# Designing a minibinder against an RNase P protein from Candidatus Collierbacteria

The target is the protein component of ribonuclease P from Candidatus Collierbacteria, possibly one domain of it. In bacteria this small protein assists the RNA that trims precursor tRNAs.

Target: MALARAHRLSLRFERDRLNKVGKTVFGKFFTLVVADTPENNKSQSPRLAILLSKKTAPLATDRNKIKRITSALVEDIFSLISPKDYLLIPKKQVLIEDHQSLIEDLKNIFSK

The binder is a 75-residue helical minibinder.

Starting design: HEEEEAEEFVRLLFNNPELREAAKRFLEYAAKEQGNEEAESALDIFEAVEEDPDDEDLFFALMLLMREFLRNFAQ

Whether each mutation helps or hurts is judged by computation, as are all the structures; nothing here is measured.

## The site on the target

The site combines a greasy surface with a strongly basic rim. Target L11, L18, V21, F26, V33, L51, L87 and I89 supply the nonpolar part, while R15, K20, K23, K54, K55 and K91 supply positive charge. N19, G22 and T24 add polar groups and exposed backbone. The starting design has no docked pose that the model trusts, so it is the first reference but offers no contacts to reason from.

## Binder helix 4, first half

The first variant is L58K, on binder helix 4. It underperforms the reference in silico, and the reference stays. Neither version has a trusted pose, so contacts can't explain the result. A new positive charge facing a basic target is a plausible problem, but only that.

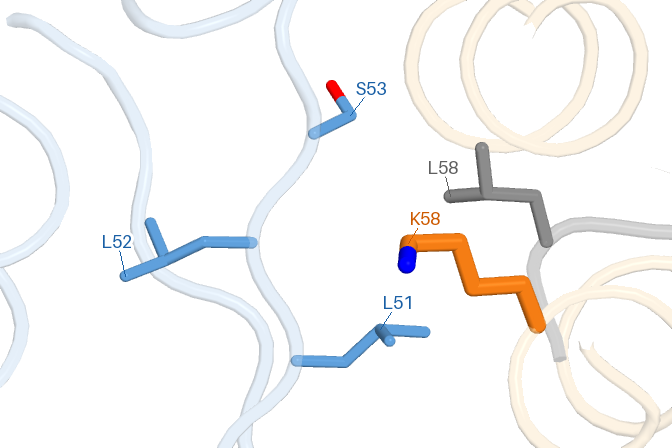
L58K, with the old side chain in gray, the new one in orange and target residues L51, L52 and S53 in blue. Each close-up shows one of several predicted models, with close polar atoms joined by dashes; the text follows the consensus of the predictions, so the two can differ.

Next comes F60M, a single mutation one helical turn or less away. Predicted affinity rises by a large margin, and M60 enters the reference. The model now trusts a pose, in which M60 rests against target R15 and L18. Methionine is nonpolar like phenylalanine but slimmer and more flexible, which may let it fit this mixed surface better.

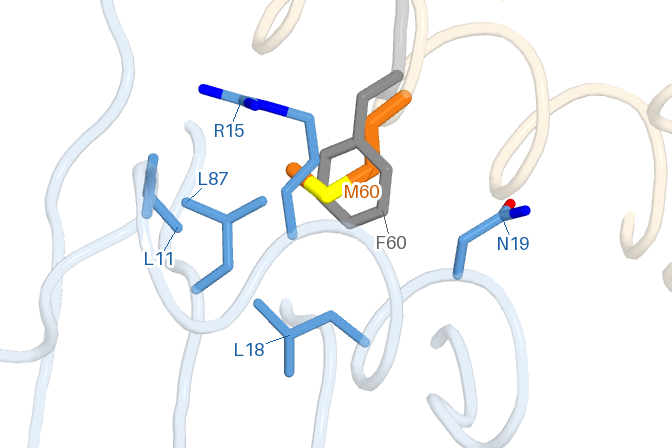
F60M beside target residues L11, R15, L18, N19 and L87.

L12E + E56A changes helix 1 and the start of helix 4. The calculation sees no clear difference, so the reference is kept. Position 12 has no steady target contact with either residue. E56 had a salt bridge with target R15; A56 loses it but still touches R15, and M60 picks up N19. The lost charge pair may be offset elsewhere, though the two mutations can't be separated.

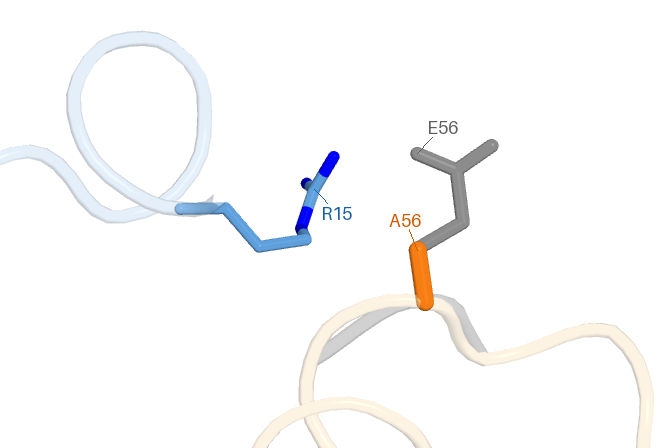
E56A and target residue R15.

## Binder helices 1 and 3, near N19 and F26

E7H + E38K is disfavored by the calculation, and the reference is unchanged. E7 had hydrogen-bonded to target N19, whereas H7 only grazes it. K38 still lies against target F26, as E38 did, and L64 loses its contact with G22. Replacing an acid with a base near so many target lysines and arginines probably doesn't help, but either mutation could be responsible.

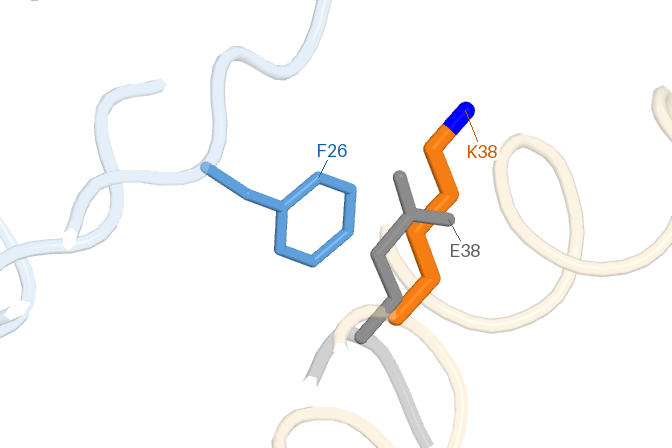
E38K and target residue F26.

With E38I + E56D, the modelled interaction gets much weaker, and the reference stays. The trusted pose disappears, taking with it E38's contact with F26 and E56's salt bridge to R15. Losing that bridge is a poor explanation by itself, since E56A also lost it without a clear penalty. The contacts don't say which mutation does the damage.

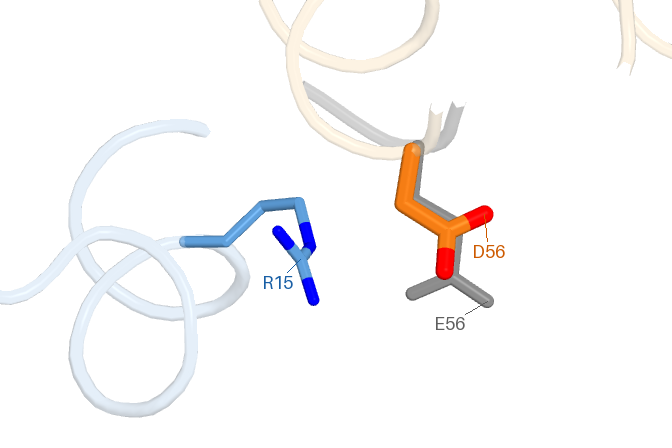
E56D and target residue R15.

## The loop before helix 4, and the F26 and N19–G22 surfaces

D52E + L65A outperforms the reference in silico and replaces it. D52, in the loop, had no steady contact; the side chain of E52 hydrogen-bonds to the backbone of target K54 and lies along that residue. L65 had touched T24, F26 and T31, and A65 keeps only F26. Elsewhere A48 gains K55, D57 gains L51 and M60 gains N19, while E3 loses K20. Glutamate's extra length may help it reach K54, but the gain belongs to the pair.

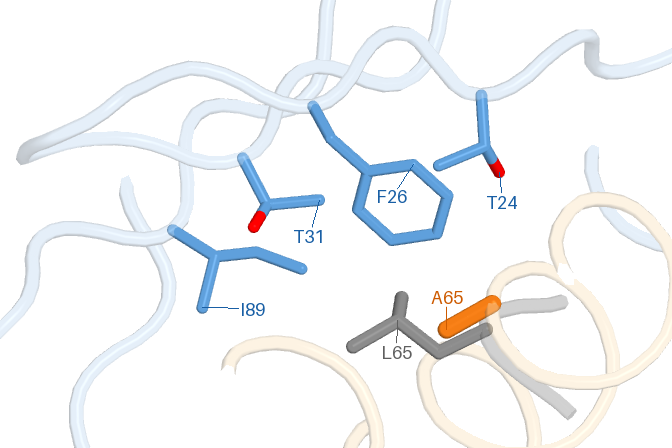
L65A among target residues T24, F26, T31 and I89.

E56P + L64V is also favored by the calculation, and both mutations are carried forward. P56 gives up the salt bridge but stays against R15. V64 keeps its neighbors N19, G22 and V33, adds K23, and still makes a hydrogen bond from its own backbone to T24. M60 now reaches L87 as well. Valine is smaller than leucine yet still nonpolar, which seems enough here; neither mutation can be credited alone.

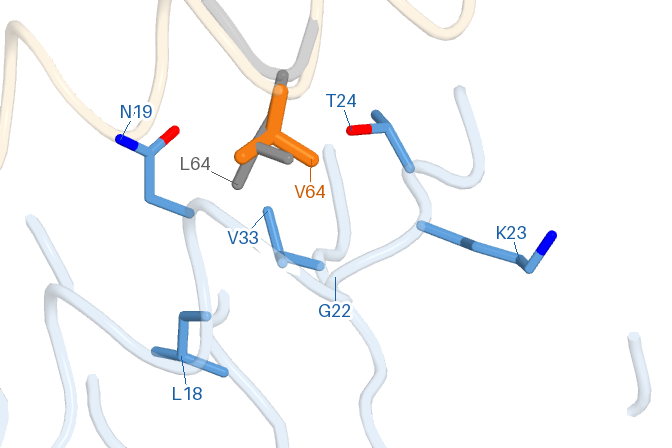
L64V among target residues L18, N19, G22, K23, T24 and V33.

## The end of helix 3, facing K54 and K55

E2L + A48G + E51Q leaves predicted affinity about where it was, so the reference holds. Position 2 has no steady contact before or after. G48 nearly loses A48's contact with target K55. Q51 shifts from K54 to K55, where its side chain hydrogen-bonds to the backbone, and D44 forms a salt bridge with K55. These gains and losses may roughly cancel.

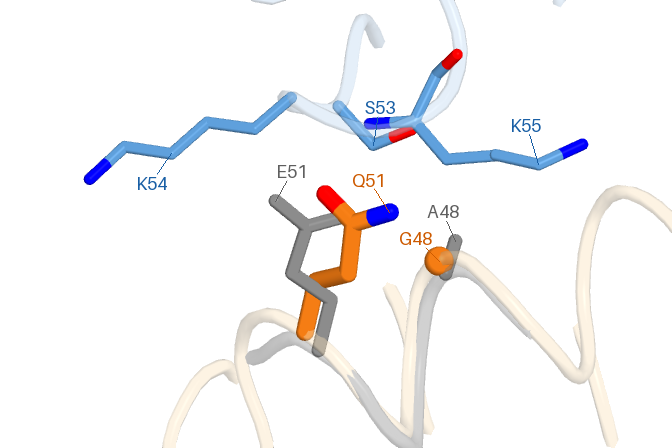
E51Q and A48G near target residues S53, K54 and K55.

## Helix 4 against R15, L51 and the N19–G22 loop

P56G + L58A underperforms by a wide margin, and the reference stays. In the reference, P56 sits against R15, and L58 against L51 and S53. The variant has no trusted pose. Both mutations remove nonpolar bulk, which could leave this end of the helix poorly anchored, though their shares can't be split.

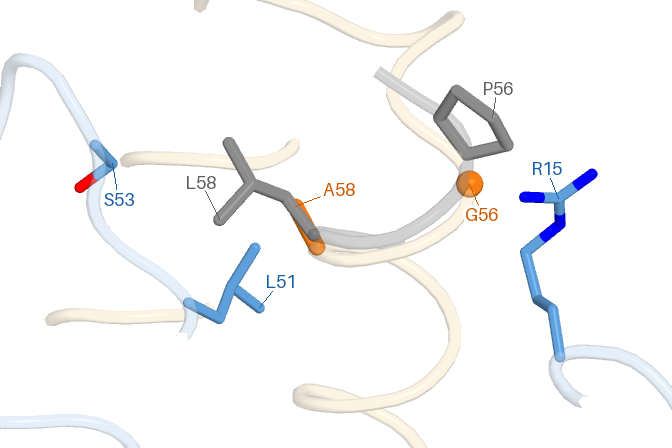
L58A and P56G, laid onto the earlier design's pose, with target residues R15, L51 and S53.

For P56W + R67L, predicted affinity falls steeply; the reference is kept. The pose is lost again. The R67 side chain had hydrogen-bonded to the backbone of target N19 and G22, something a leucine side chain cannot do. The much larger tryptophan at 56 may also contribute.

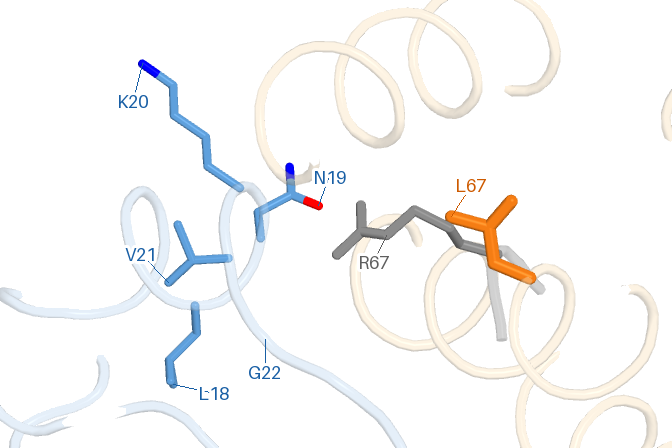
R67L, laid onto the earlier design's pose, with target residues L18, N19, K20, V21 and G22.

D57S + R67K gives a weaker modelled interaction and is not adopted. D57 had touched L11 and L51 and formed a salt bridge with R15; S57 keeps only a hydrogen bond to R15. K67 still reaches the backbone of N19 but not that of G22, and V64 loses V33. Serine's lack of charge fits the weaker hold on R15, but both positions lose contacts.

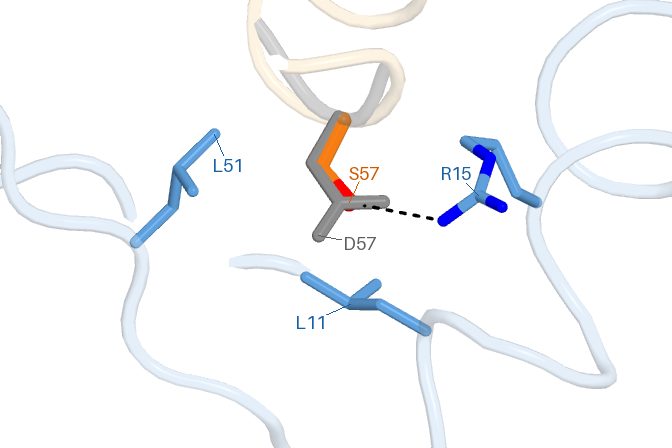
D57S with target residues L11, R15 and L51.

R67K + E68Q is disfavored too, and the reference remains. K67 hydrogen-bonds to N19, including its backbone, but again misses G22. The Q68 side chain gains a hydrogen bond to the backbone of T24, while the contact E68 had with F26 goes. E7 gains N19, S41 loses its hydrogen bond to K91, and V64 loses both V33 and its backbone bond to T24. Lysine offers fewer hydrogen-bonding groups than arginine, which may matter at 67.

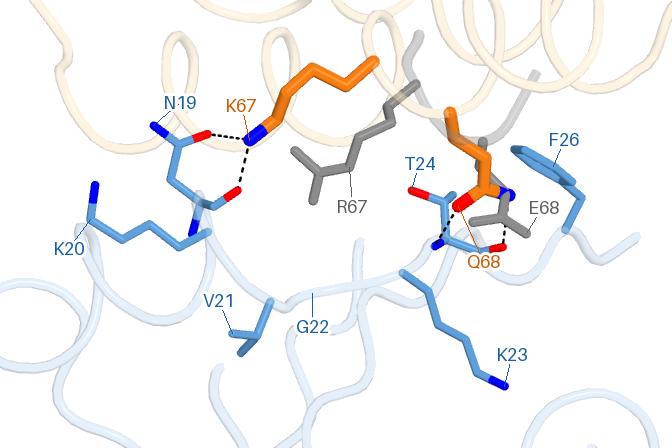
R67K and E68Q with target residues N19, K20, V21, G22, K23, T24 and F26.

D57L + M60W performs far worse in silico, leaving the reference in place. The reference has D57 on L11, L51 and R15, and M60 on R15, L18, N19 and L87; the variant has no trusted pose. Leucine cannot pair with R15's charge, and tryptophan is bulkier and more rigid than methionine. Either could be at fault.

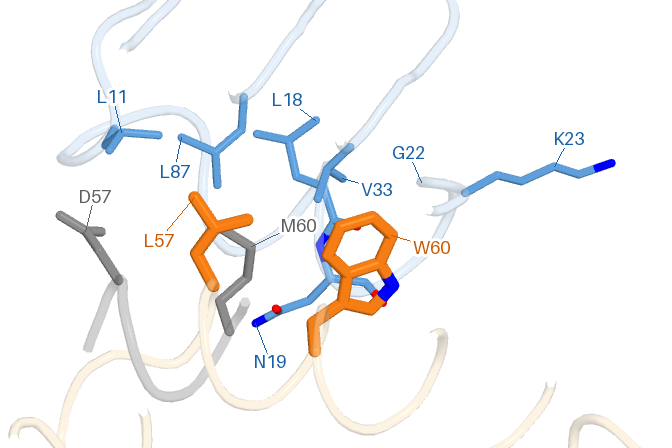
M60W and D57L with target residues L11, L18, N19, G22, K23, V33 and L87.

## Around F26

E3D + E38S + A42G weakens the modelled interaction greatly, and the reference stands. D3 comes just within reach of K20, S38 still touches F26, and G42 loses the slight contact A42 had there. E37 gains K28. Two smaller side chains near F26 may cover it less well, but the contact changes look too modest to explain so large a drop.

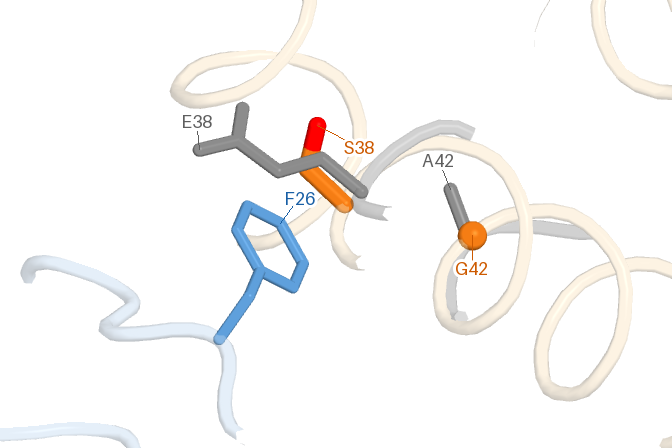
E38S and A42G beside target residue F26.

E40A + A42V + E68Q is favored by the calculation and becomes the reference. Position 40 has no steady contact either way. V42 sits firmly against F26, which A42 had only brushed. Q68 keeps T24 and F26 and adds a side-chain hydrogen bond to the backbone of T24. More nonpolar surface against an aromatic ring is a reasonable source of the gain, though three mutations share it.

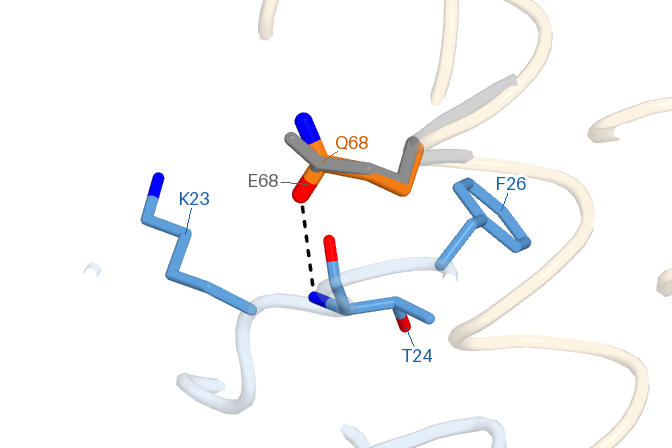
E68Q with target residues K23, T24 and F26.

A65E stands alone, and predicted affinity drops sharply. The reference is retained. A65 rests on F26; with E65 the trusted pose is gone. As a single mutation, this one isolates its cause: a larger, charged side chain is poorly tolerated here, probably because the surroundings are largely nonpolar.

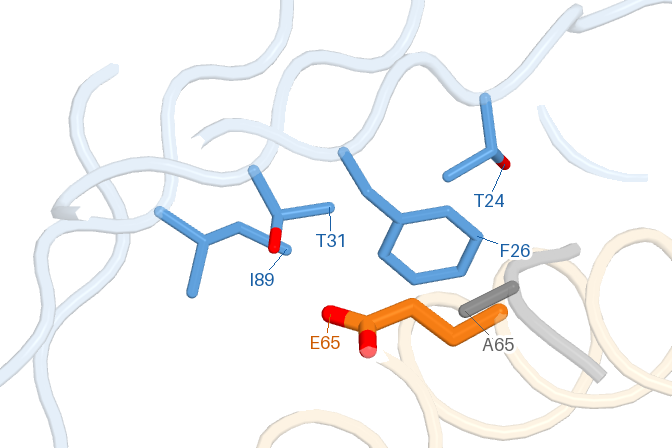
A65E with target residues T24, F26, T31 and I89.

## The final complex

The overall best is therefore the E40A + A42V + E68Q variant, which also carries F60M, D52E, L65A, E56P and L64V. It is predicted to bind far better than the starting design, in a pose the model trusts.

Final design: HEEEEAEEFVRLLFNNPELREAAKRFLEYAAKEQGNEEAASVLDIFEAVEEEPDDPDLFMALMVAMRQFLRNFAQ

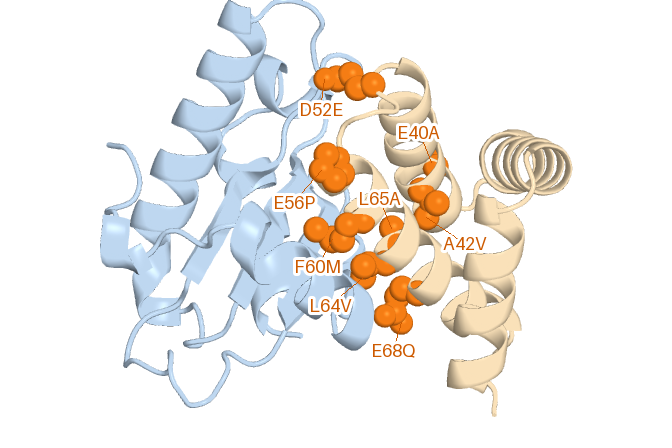
The whole final complex, target in pale blue and binder in pale orange, with side chains that differ from the start as orange spheres.

## What this target wants from a binder

The predictions favor a helix 4 that is nonpolar in its middle and polar at chosen points. Position 60 wants a flexible nonpolar side chain: F60M alone brings a large gain, while tryptophan appears only in a failing pair. Position 65 wants something small and uncharged, as A65E shows directly. Leucine looks best kept at 58, and valine serves at 64.

Around these, D57 pairs with R15, and both replacements tried there score worse, always with a partner mutation. R67 holds the backbone of N19 and G22; lysine and leucine both accompany losses, again never alone. At 56, proline, alanine and glutamate all appear in trusted poses, while aspartate, glycine and tryptophan appear only in variants that lose theirs. Q68 occurs in one weaker and one stronger variant, so its own value is open.

On helix 3, E38 and V42 cover F26. Lysine, isoleucine and serine at 38 all come with losses, though never in isolation. Acidic residues suit the basic rim: E47 pairs with K55, E3 with K23, and E52 reaches K54. Avoid charge against F26 at position 65, and be wary of adding positive charge near the target's lysines and arginines unless, like R67, it has backbone to bond. R71 already sits close to K23 with like charge, an untested spot worth exploring.